Here are two chains, one to be bound and one that is meant to bind it.

The target, a bacterial phosphoesterase (possibly one domain of the full protein): MKRVGVISDTHGLLRESAAAALHGCDMILHAGDIGHQGIVDTLASIAPVVAVRGNMDRGEWADRLPVFETVTVAGADIYMLHDLLALDLDPAGYFAVVIHGHTHAPSGTTRDGVLYFNPGSAGPRRSSLPVSVGLLTIDDASVKGTWVMLDA
The starting binder, a 70-residue minibinder: MKELVVRNSGKHLEELAKIVVKIFKKHFGKKIDIDLILKAFNADPFEFENEDYKVIKKDGRVILYANDER

This is the structural model for those sequences.
Amino acid sequence: MKRVGVISDTHGLLRESAAAALHGCDMILHAGDIGHQGIVDTLASIAPVVAVRGNMDRGEWADRLPVFETVTVAGADIYMLHDLLALDLDPAGYFAVVIHGHTHAPSGTTRDGVLYFNPGSAGPRRSSLPVSVGLLTIDDASVKGTWVMLDA
Amino acid sequence: MKELVVRNSGKHLEELAKIVVKIFKKHFGKKIDIDLILKAFNADPFEFENEDYKVIKKDGRVILYANDER
Repeated sequence: MKRVGVISDTHGLLRESAAAALHGCDMILHAGDIGHQGIVDTLASIAPVVAVRGNMDRGEWADRLPVFETVTVAGADIYMLHDLLALDLDPAGYFAVVIHGHTHAPSGTTRDGVLYFNPGSAGPRRSSLPVSVGLLTIDDASVKGTWVMLDA
Repeated sequence: MKELVVRNSGKHLEELAKIVVKIFKKHFGKKIDIDLILKAFNADPFEFENEDYKVIKKDGRVILYANDER
């Protein structure tokens, strides 16, 4: 069994509560709109980090980030991109999970055997939307997603 | 014959092609030329086949098939 931390839309703020919620994860996935390299560096002190570039990530550090990424954890194939509207391939039969962000709204919907998982935004509070991170528990290619709501 | 379907939005085509290469290798055990995928993204219609795979562009979608060769 593997625990994967999922964080998105930090927008230059890595809350201590977000880092605490990700502690003990085997891997951290950042779904984009990171804000600056220092956030990736801090997350990397907790666990190995895989990140994609969001629409607000700019500069040379951001140009080195992929727009789309794949990773395999405990037999589960995971696809990650920032904006779900940019999903240009059919993940059914190839991925157990599509991780996305952008909307700042935590969500988890399964379609055609694929979990579409958004951890919500861990960054500055946006209107009435929650501040959160996600956790994936993966065992023998089976994936379960949950959220940790953060106090702003 | 297992297929991979890609809907082309016209954005980030090179990065998308790299993902397609990774999927094709992992799930079909076959190496596909990234330049061929990019050609398919930029044409309509398009068709290519060799002993290992077939690539078709039709109705704005690129469909890749792995040939089950013996």

Where do they meet? On the target, the site combines strand residues (Glu69, Thr70, Thr72, Asp77, Tyr79) with loop residues: Arg53, Pro66 to Phe68, and the stretch from Leu87 to Tyr94 and Phe95. It offers greasy and aromatic surface, with acidic groups at Glu69, Asp77, Asp88 and Asp90.

The binder answers with two elements. Its N-terminal segment, loop and first strand, runs along the target's Asp88 to Tyr94 loop. Its first helix lays Ile19 on Phe68, Thr70 and Tyr79, Ile23 on Tyr94 and Phe95, and pairs Lys22 with Glu69 and Lys26 with Asp77.

Structures and outcomes here are all computed, judged from modelled complexes and not from any measurement. The best design so far is the parent; each round tests replacements on it, and only a variant predicted to be better becomes the next parent.

## Round 1: lysine in place of Leu4

Leu4 sits in the binder's first strand, and its side chain rests against the target's Tyr94. What happens when that greasy side chain becomes a charged one? Would you classify the replacement as affinity-enhancing, affinity-reducing or neutral?

Affinity-reducing, by prediction, and by a large margin. The model no longer settles on a confident placement for the binder, so there are no new contacts to read. A likely reason is that lysine's charge is a poor substitute for leucine against an aromatic ring. The starting design remains the parent.

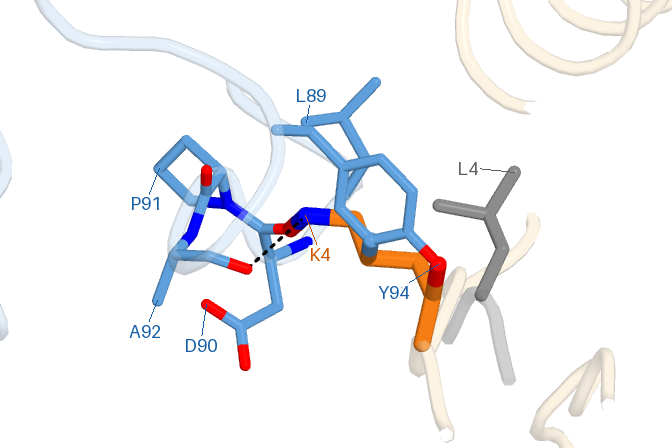
Lysine in place of the binder's Leu4, near the target's Leu89, Asp90, Ala92 and Tyr94, with the old side chain gray, the new one orange and the target's residues blue. Here and below, any dashes link polar atoms that lie close in one sampled model; the text goes by what most predictions agree on, which may be fewer bonds.

## Round 2: proline in place of Glu3

Glu3 lies in the N-terminal loop, where its backbone hydrogen-bonds to the target's Tyr94. Proline has no backbone N-H to give. Is the variant a stronger binder?

Yes, it is predicted to be plainly stronger. Pro3 itself now makes only slight contact with Tyr94. The gains appear next door: the binder's Lys2 forms a salt bridge with Asp90, rests on Ala92, and makes a backbone hydrogen bond to Tyr94. Perhaps the new charge pairing at Lys2 more than repays what position 3 gives up. This variant becomes the parent.

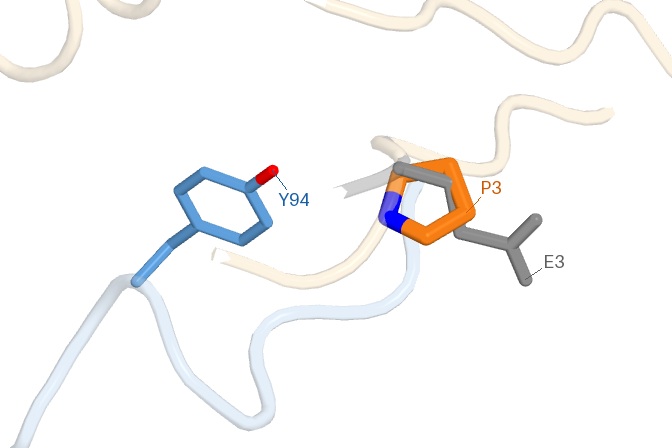
Proline in place of the binder's Glu3, beside the target's Tyr94.

## Round 3: arginine in place of Asn8

Asn8, also in the N-terminal loop, has no lasting contact with the target. Does arginine here weaken or strengthen the association?

Neither, according to the prediction. Arg8 finds no lasting partner either. Elsewhere, the binder's Glu15 loses its salt bridge with the target's Arg53, yet the overall forecast hardly moves, which suggests that this salt bridge counts for little. The parent stays.

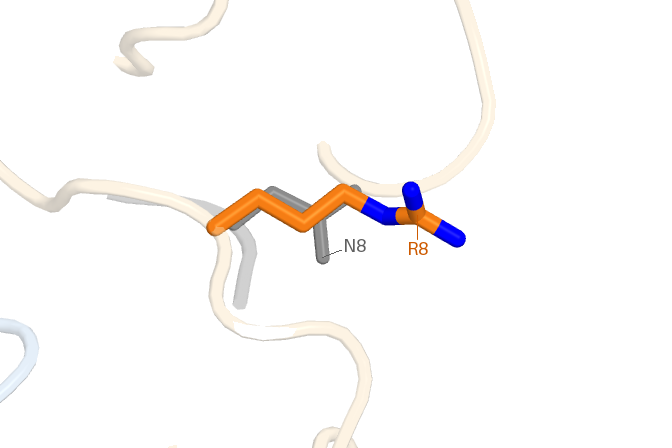
Arginine in place of the binder's Asn8, with no target residue close enough to be drawn.

## Round 4: tyrosine in place of His12

His12 is a loop residue just ahead of the helix, lying against the target's Val67 and Phe68. Tyrosine is larger but still aromatic. Does the variant bind more tightly than the parent?

No; predicted binding is essentially unchanged. Tyr12 covers the same two residues. Both side chains offer a ring to a greasy patch, which may be why the swap costs nothing. The parent stays.

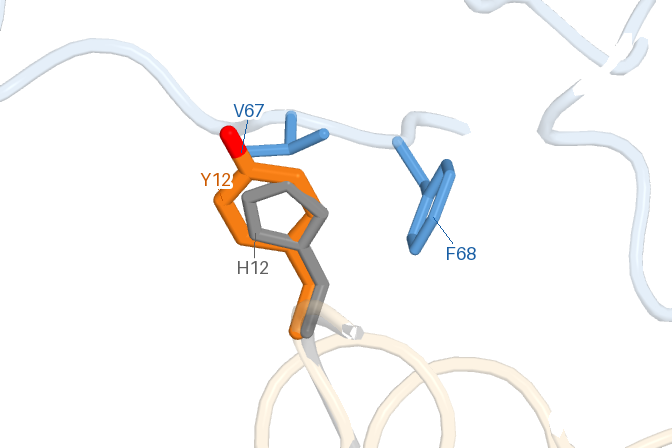
Tyrosine in place of the binder's His12, against the target's Val67 and Phe68.

## Round 5: four replacements, at Pro3, Arg7, Ile19 and His27

Now lysine replaces Pro3, lysine replaces Arg7, valine replaces Ile19 and arginine replaces His27. In the parent, Pro3 hardly meets Tyr94, Arg7 pairs backbone to backbone with Asp88, Ile19 covers Phe68, Glu69, Thr70 and Tyr79 from the helix, and His27, further along it, lies on Tyr94. True or false: with all four, the binder no longer binds as well as the parent?

True; it is predicted to bind far less well. Some contacts actually improve: Arg27 reaches Asp77 with a salt bridge and hydrogen-bonds to the backbone of Gly93 and Tyr94. Lys3 regains a backbone hydrogen bond to Tyr94, and Lys7 keeps the pairing with Asp88. But Lys2 loses everything it gained in round 2, and the shorter Val19 touches only Phe68 and Tyr79. Those losses may outweigh the gains, though nothing here separates the four. The parent stays.

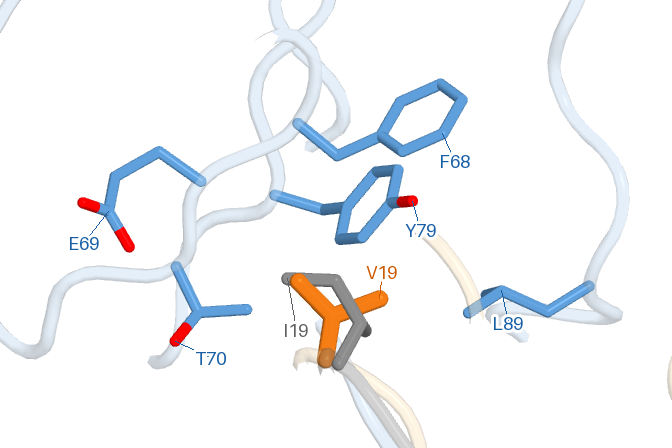
Valine in place of the binder's Ile19, near the target's Phe68, Glu69, Thr70 and Tyr79.

## Round 6: four replacements, at Met1, Arg7, Asn8 and His12

This time leucine replaces Met1, leucine replaces Arg7, arginine replaces Asn8 and tyrosine replaces His12. Met1 rests on Tyr94, Arg7 holds its backbone pairing with Asp88, Asn8 touches nothing lasting, and His12 covers Val67 and Phe68. I wonder whether you can tell me: does this set make a weaker binder?

Not weaker; plainly stronger, by prediction. Leu7 keeps the backbone pairing and adds greasy contact with Leu89. Arg8 now forms a salt bridge with Asp88, which it did not do in round 3. Leu1 and Tyr12 hold the old contacts. Some are lost: Ser9's hydrogen bond to Asp88, Leu16's packing there, and Glu15's salt bridge with Arg53.

Who earns the credit? Arginine at 8 and tyrosine at 12 were each neutral alone, so the gain may come from Leu1, Leu7 or the combination; the round cannot say which. This variant becomes the parent.

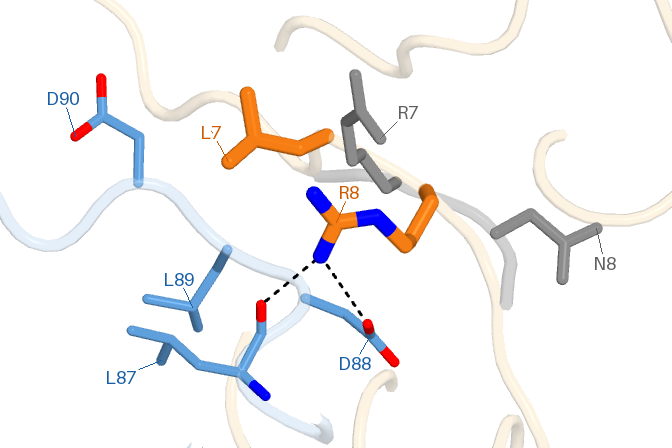
Leucine in place of the binder's Arg7 and arginine in place of Asn8, near the target's Asp88 and Leu89.

## Round 7: four replacements, at Val6, Tyr12, Leu16 and Glu49

Phenylalanine replaces Val6, aspartate replaces Tyr12, tyrosine replaces Leu16 and lysine replaces Glu49. Val6, in the strand, and Leu16, in the helix, only graze the target. Tyr12 covers Val67 and Phe68, and Glu49, in the second strand, touches nothing lasting. How would you classify the set: enhancing, reducing or neutral?

Affinity-reducing, with a large predicted drop and no confident placement. Aspartate puts a charge where a ring met greasy residues, a plausible contributor, but the four came together and the blame cannot be divided. The parent stays.

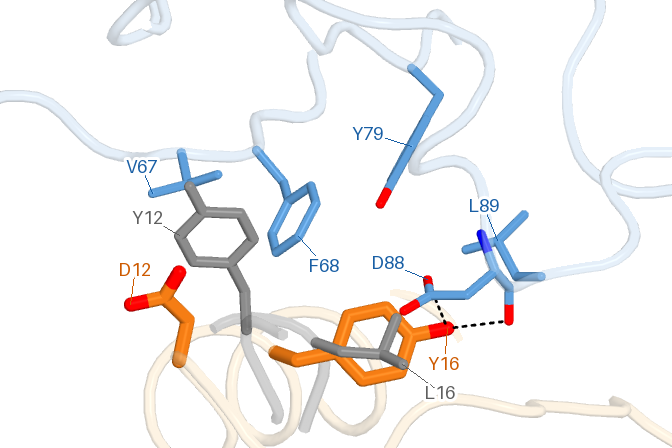
Tyrosine in place of the binder's Leu16 and aspartate in place of Tyr12, near the target's Val67, Phe68, Tyr79 and Asp88.

## Round 8: four replacements, at Lys2, Val6, Arg8 and Ile23

Glutamate replaces Lys2, aspartate replaces Val6, leucine replaces Arg8 and glutamine replaces Ile23. Lys2 and Arg8 hold salt bridges to Asp90 and Asp88, Val6 grazes Asp88 and Leu89, and Ile23 lies on Tyr94 and Phe95. Is this a stronger binder?

No, it is predicted to be far weaker, and the model finds no dependable pose. The set removes two positive charges facing acidic residues and adds two negative ones, which probably hurts. The share owed to each replacement stays unknown. The parent stays.

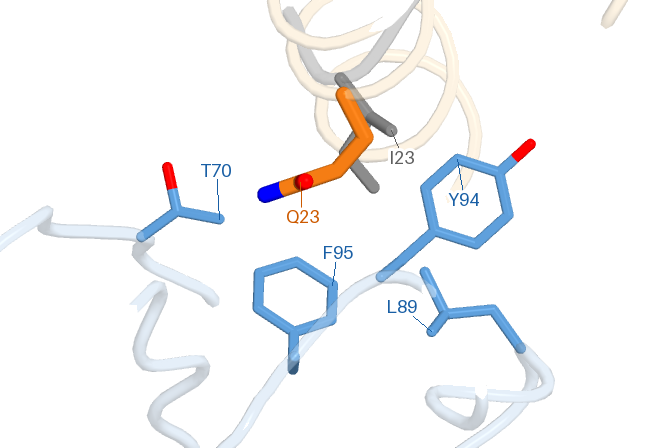
Glutamine in place of the binder's Ile23, laid onto the earlier design's pose near the target's Thr70, Leu89, Tyr94 and Phe95.

## Round 9: four replacements, at Leu1, Arg8, Tyr12 and Leu16

Lysine replaces Leu1, histidine replaces Arg8, tryptophan replaces Tyr12 and phenylalanine replaces Leu16. Leu1 rests on Tyr94, Arg8 pairs with Asp88, Tyr12 covers Val67 and Phe68, and Leu16 only grazes its neighbours. Does the set weaken or strengthen the association?

It weakens it, and the predicted loss is large. Trp12 still covers its patch, and Phe16 packs more fully on Phe68, Asp88 and Leu89. Yet Lys1 has no lasting contact, His8 loses the salt bridge, and Gly10's backbone hydrogen bond to Asp88 disappears. The weaker hold on Asp88 is one likely cause among several. The parent stays.

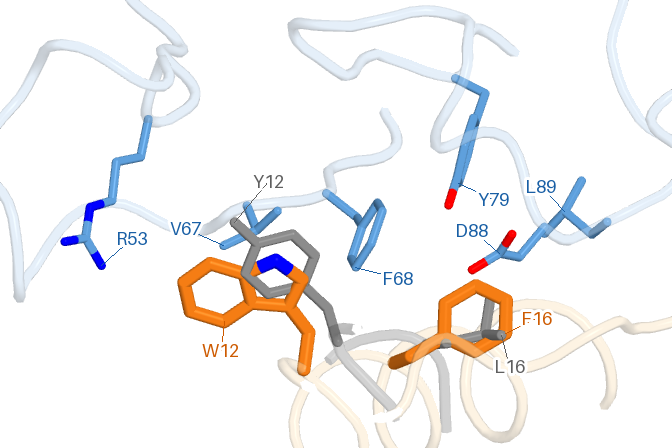
Phenylalanine in place of the binder's Leu16 and tryptophan in place of Tyr12, near the target's Val67, Phe68, Asp88 and Leu89.

## Round 10: methionine in place of Gly10

Gly10 sits in the loop before the helix, its backbone hydrogen-bonded to Asp88. What does a side chain do there? Does the variant bind more tightly than the parent?

No; binding is predicted to be weaker, though the fall is smaller than in the round before. Met10 makes no lasting contact, and Arg8 no longer packs on Asp88. Ser9 steps in with a hydrogen bond and packing of its own, apparently not enough to compensate. Methionine's bulk may not suit this spot. The parent stays.

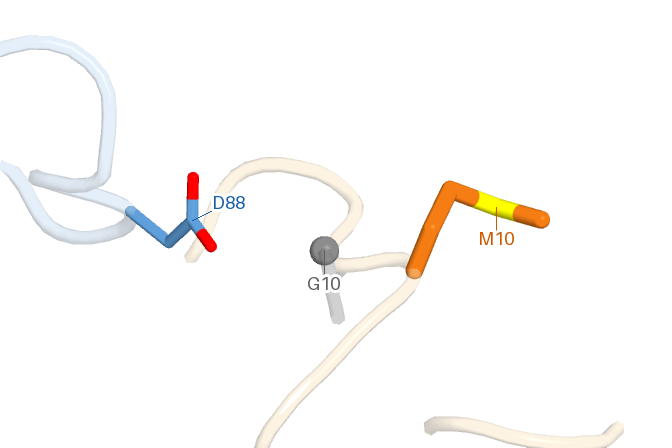
Methionine in place of the binder's Gly10, near the target's Asp88.

## Round 11: four replacements, at Glu15, Ile19, Lys22 and Lys26

All four lie on the helix: tyrosine replaces Glu15, methionine replaces Ile19, histidine replaces Lys22 and proline replaces Lys26. Glu15 packs on Val67 and Phe68, Ile19 on Phe68, Glu69, Thr70 and Tyr79. Lys22 bridges to Glu69 and hydrogen-bonds to Thr70, while Lys26 bridges to Asp77. True or false: the binder no longer binds as well?

True; the prediction is far worse, with no confident placement. Proline is a well-known helix breaker, so it is a natural suspect, but it was not tested alone. The parent stays.

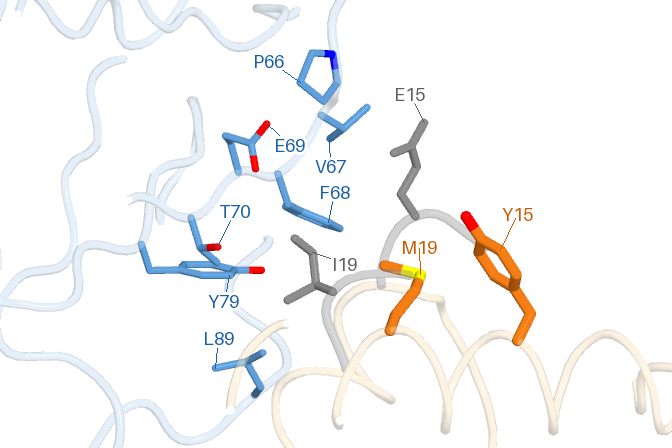
Methionine in place of the binder's Ile19 and tyrosine in place of Glu15, laid onto the earlier design's pose near the target's Val67, Phe68, Thr70 and Tyr79.

## Round 12: four replacements, at Leu4, Glu15, Lys22 and Lys26

Glutamine replaces Leu4, serine replaces Glu15, methionine replaces Lys22 and arginine replaces Lys26. Leu4 packs on Tyr94 and hydrogen-bonds to it through its backbone; the three helix residues hold the contacts just described. Might this be a weaker binder?

Yes, a much weaker one, by prediction, again without a trustworthy pose. Glutamine puts a polar group where leucine met a ring, and methionine cannot form Lys22's salt bridge. Either could matter; the round does not isolate them. The parent stays.

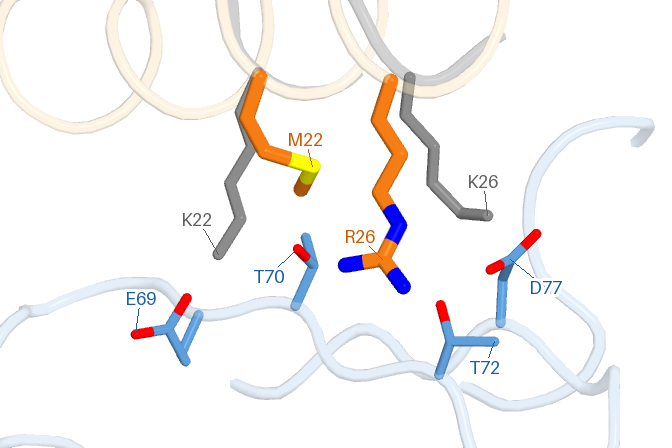
Arginine in place of the binder's Lys26 and methionine in place of Lys22, laid onto the earlier design's pose near the target's Glu69, Thr70 and Asp77.

## Round 13: glutamine in place of Tyr12

Here Tyr12, which covers Val67 and Phe68, is changed by itself. Glutamine is polar and has no ring. Enhancing, reducing or neutral?

Affinity-reducing, and the predicted drop is large. Gln12 still touches both residues, but Gly10's backbone hydrogen bond to Asp88 is gone. The missing ring is a reasonable explanation, though these contacts alone hardly account for so large a fall. The parent stays.

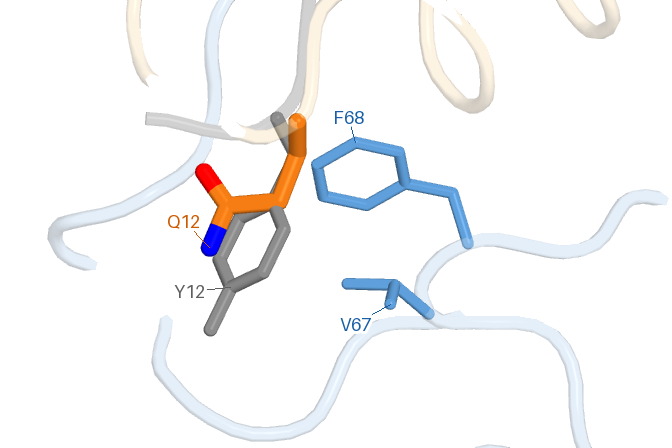
Glutamine in place of the binder's Tyr12, against the target's Val67 and Phe68.

## Round 14: valine in place of Ile23

Ile23, on the helix, lies on Tyr94 and Phe95. Valine is slightly smaller and just as greasy. Is the variant a stronger binder?

No, it is predicted to bind about as well. Val23 keeps both contacts, and Leu16 gains some packing on Asp88. Keeping the greasy character seems to be enough here. The parent stays.

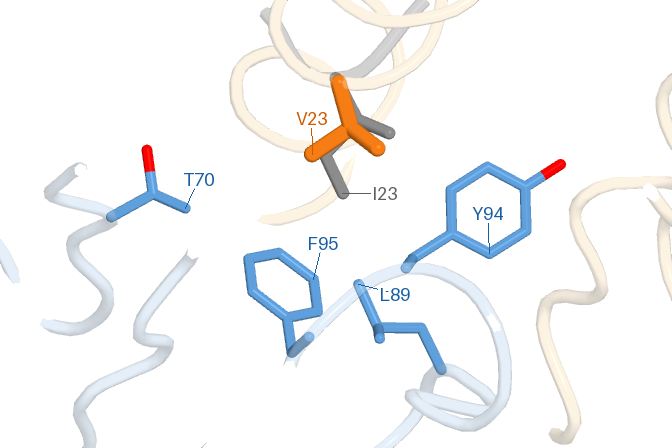
Valine in place of the binder's Ile23, near the target's Tyr94 and Phe95.

## Round 15: lysine in place of Glu14

Glu14 is on the helix but has no lasting contact with the target. Does reversing its charge weaken or strengthen the association?

It does neither, as far as the model can tell. Lys14 has no lasting contact either, so a flat result is unsurprising. The parent stays.

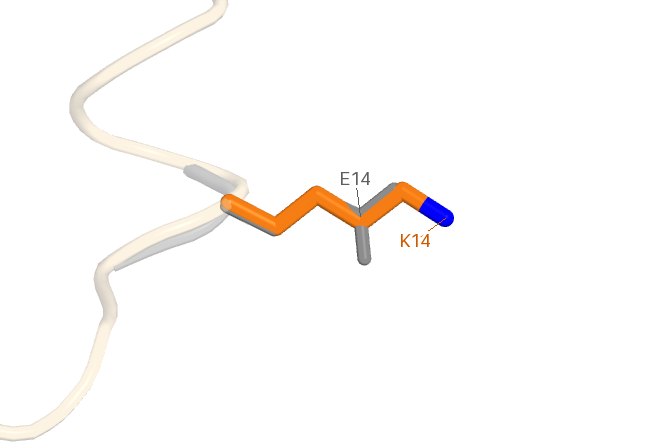
Lysine in place of the binder's Glu14, with no target residue close enough to be drawn.

## Round 16: four replacements, at Leu1, Val6, Tyr12 and Phe28

Phenylalanine replaces Leu1, leucine replaces Val6, isoleucine replaces Tyr12 and asparagine replaces Phe28. Leu1 and Phe28 both rest on Tyr94, Tyr12 covers Val67 and Phe68, and Val6 grazes Asp88 and Leu89. Does this variant bind more tightly than the parent?

No; predicted binding is far weaker, and no confident pose emerges. Two aromatic residues are lost at once, at 12 and 28, which may be part of the story, but the set cannot be untangled. The parent stays.

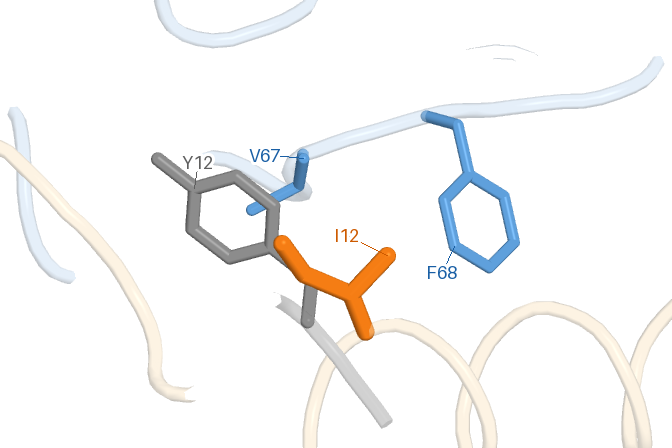
Isoleucine in place of the binder's Tyr12, near the target's Val67 and Phe68.

## What this target wants

The best design overall is therefore the parent from round 6, predicted to be far better than the start. It carries proline at 3, leucine at 1 and 7, arginine at 8 and tyrosine at 12: LKPLVVLRSGKYLEELAKIVVKIFKKHFGKKIDIDLILKAFNADPFEFENEDYKVIKKDGRVILYANDER

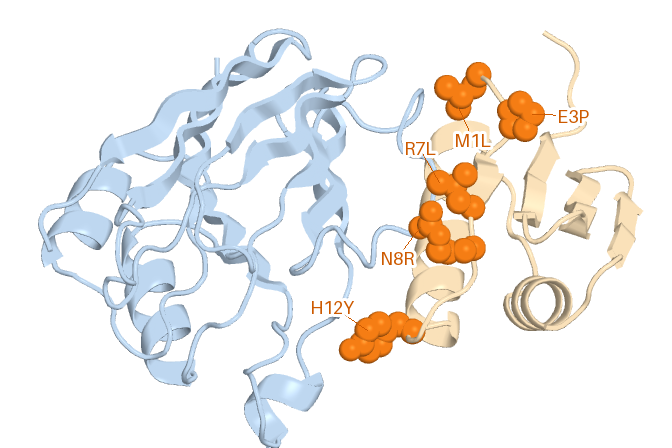
The whole final complex, target pale blue and binder pale orange, with the side chains that differ from the start as orange spheres.

So what do the predictions favor? Along the N-terminal segment, they favor a greasy residue at 4, against Tyr94; lysine there fails alone. They favor proline at 3, alongside a Lys2 that reaches Asp90. Leucine at 7 and arginine at 8 belong to the winning set, touching Leu89 and Asp88, though their separate worth is untested in that setting. Position 10 is best left as glycine.

At position 12, facing Val67 and Phe68, histidine and tyrosine serve equally well when swapped alone, while glutamine is costly. Tryptophan failed only in company, so its own effect is open.

On the helix, position 23 wants a greasy side chain, and valine does as well as isoleucine. Ile19 on the Phe68 and Tyr79 patch, and Lys22 and Lys26 facing Glu69 and Asp77, look like the other anchors. Every set that altered them fared badly, but none was changed alone, so that lesson is provisional. Position 14, away from the target, tolerates a reversed charge.

What should be avoided? Charge against Tyr94 at position 4, loss of the ring at 12, and bulk at 10. Be wary, too, of placing negative charge near Asp88 and Asp90, and of counting contacts alone: round 5 gained several and still fell far behind.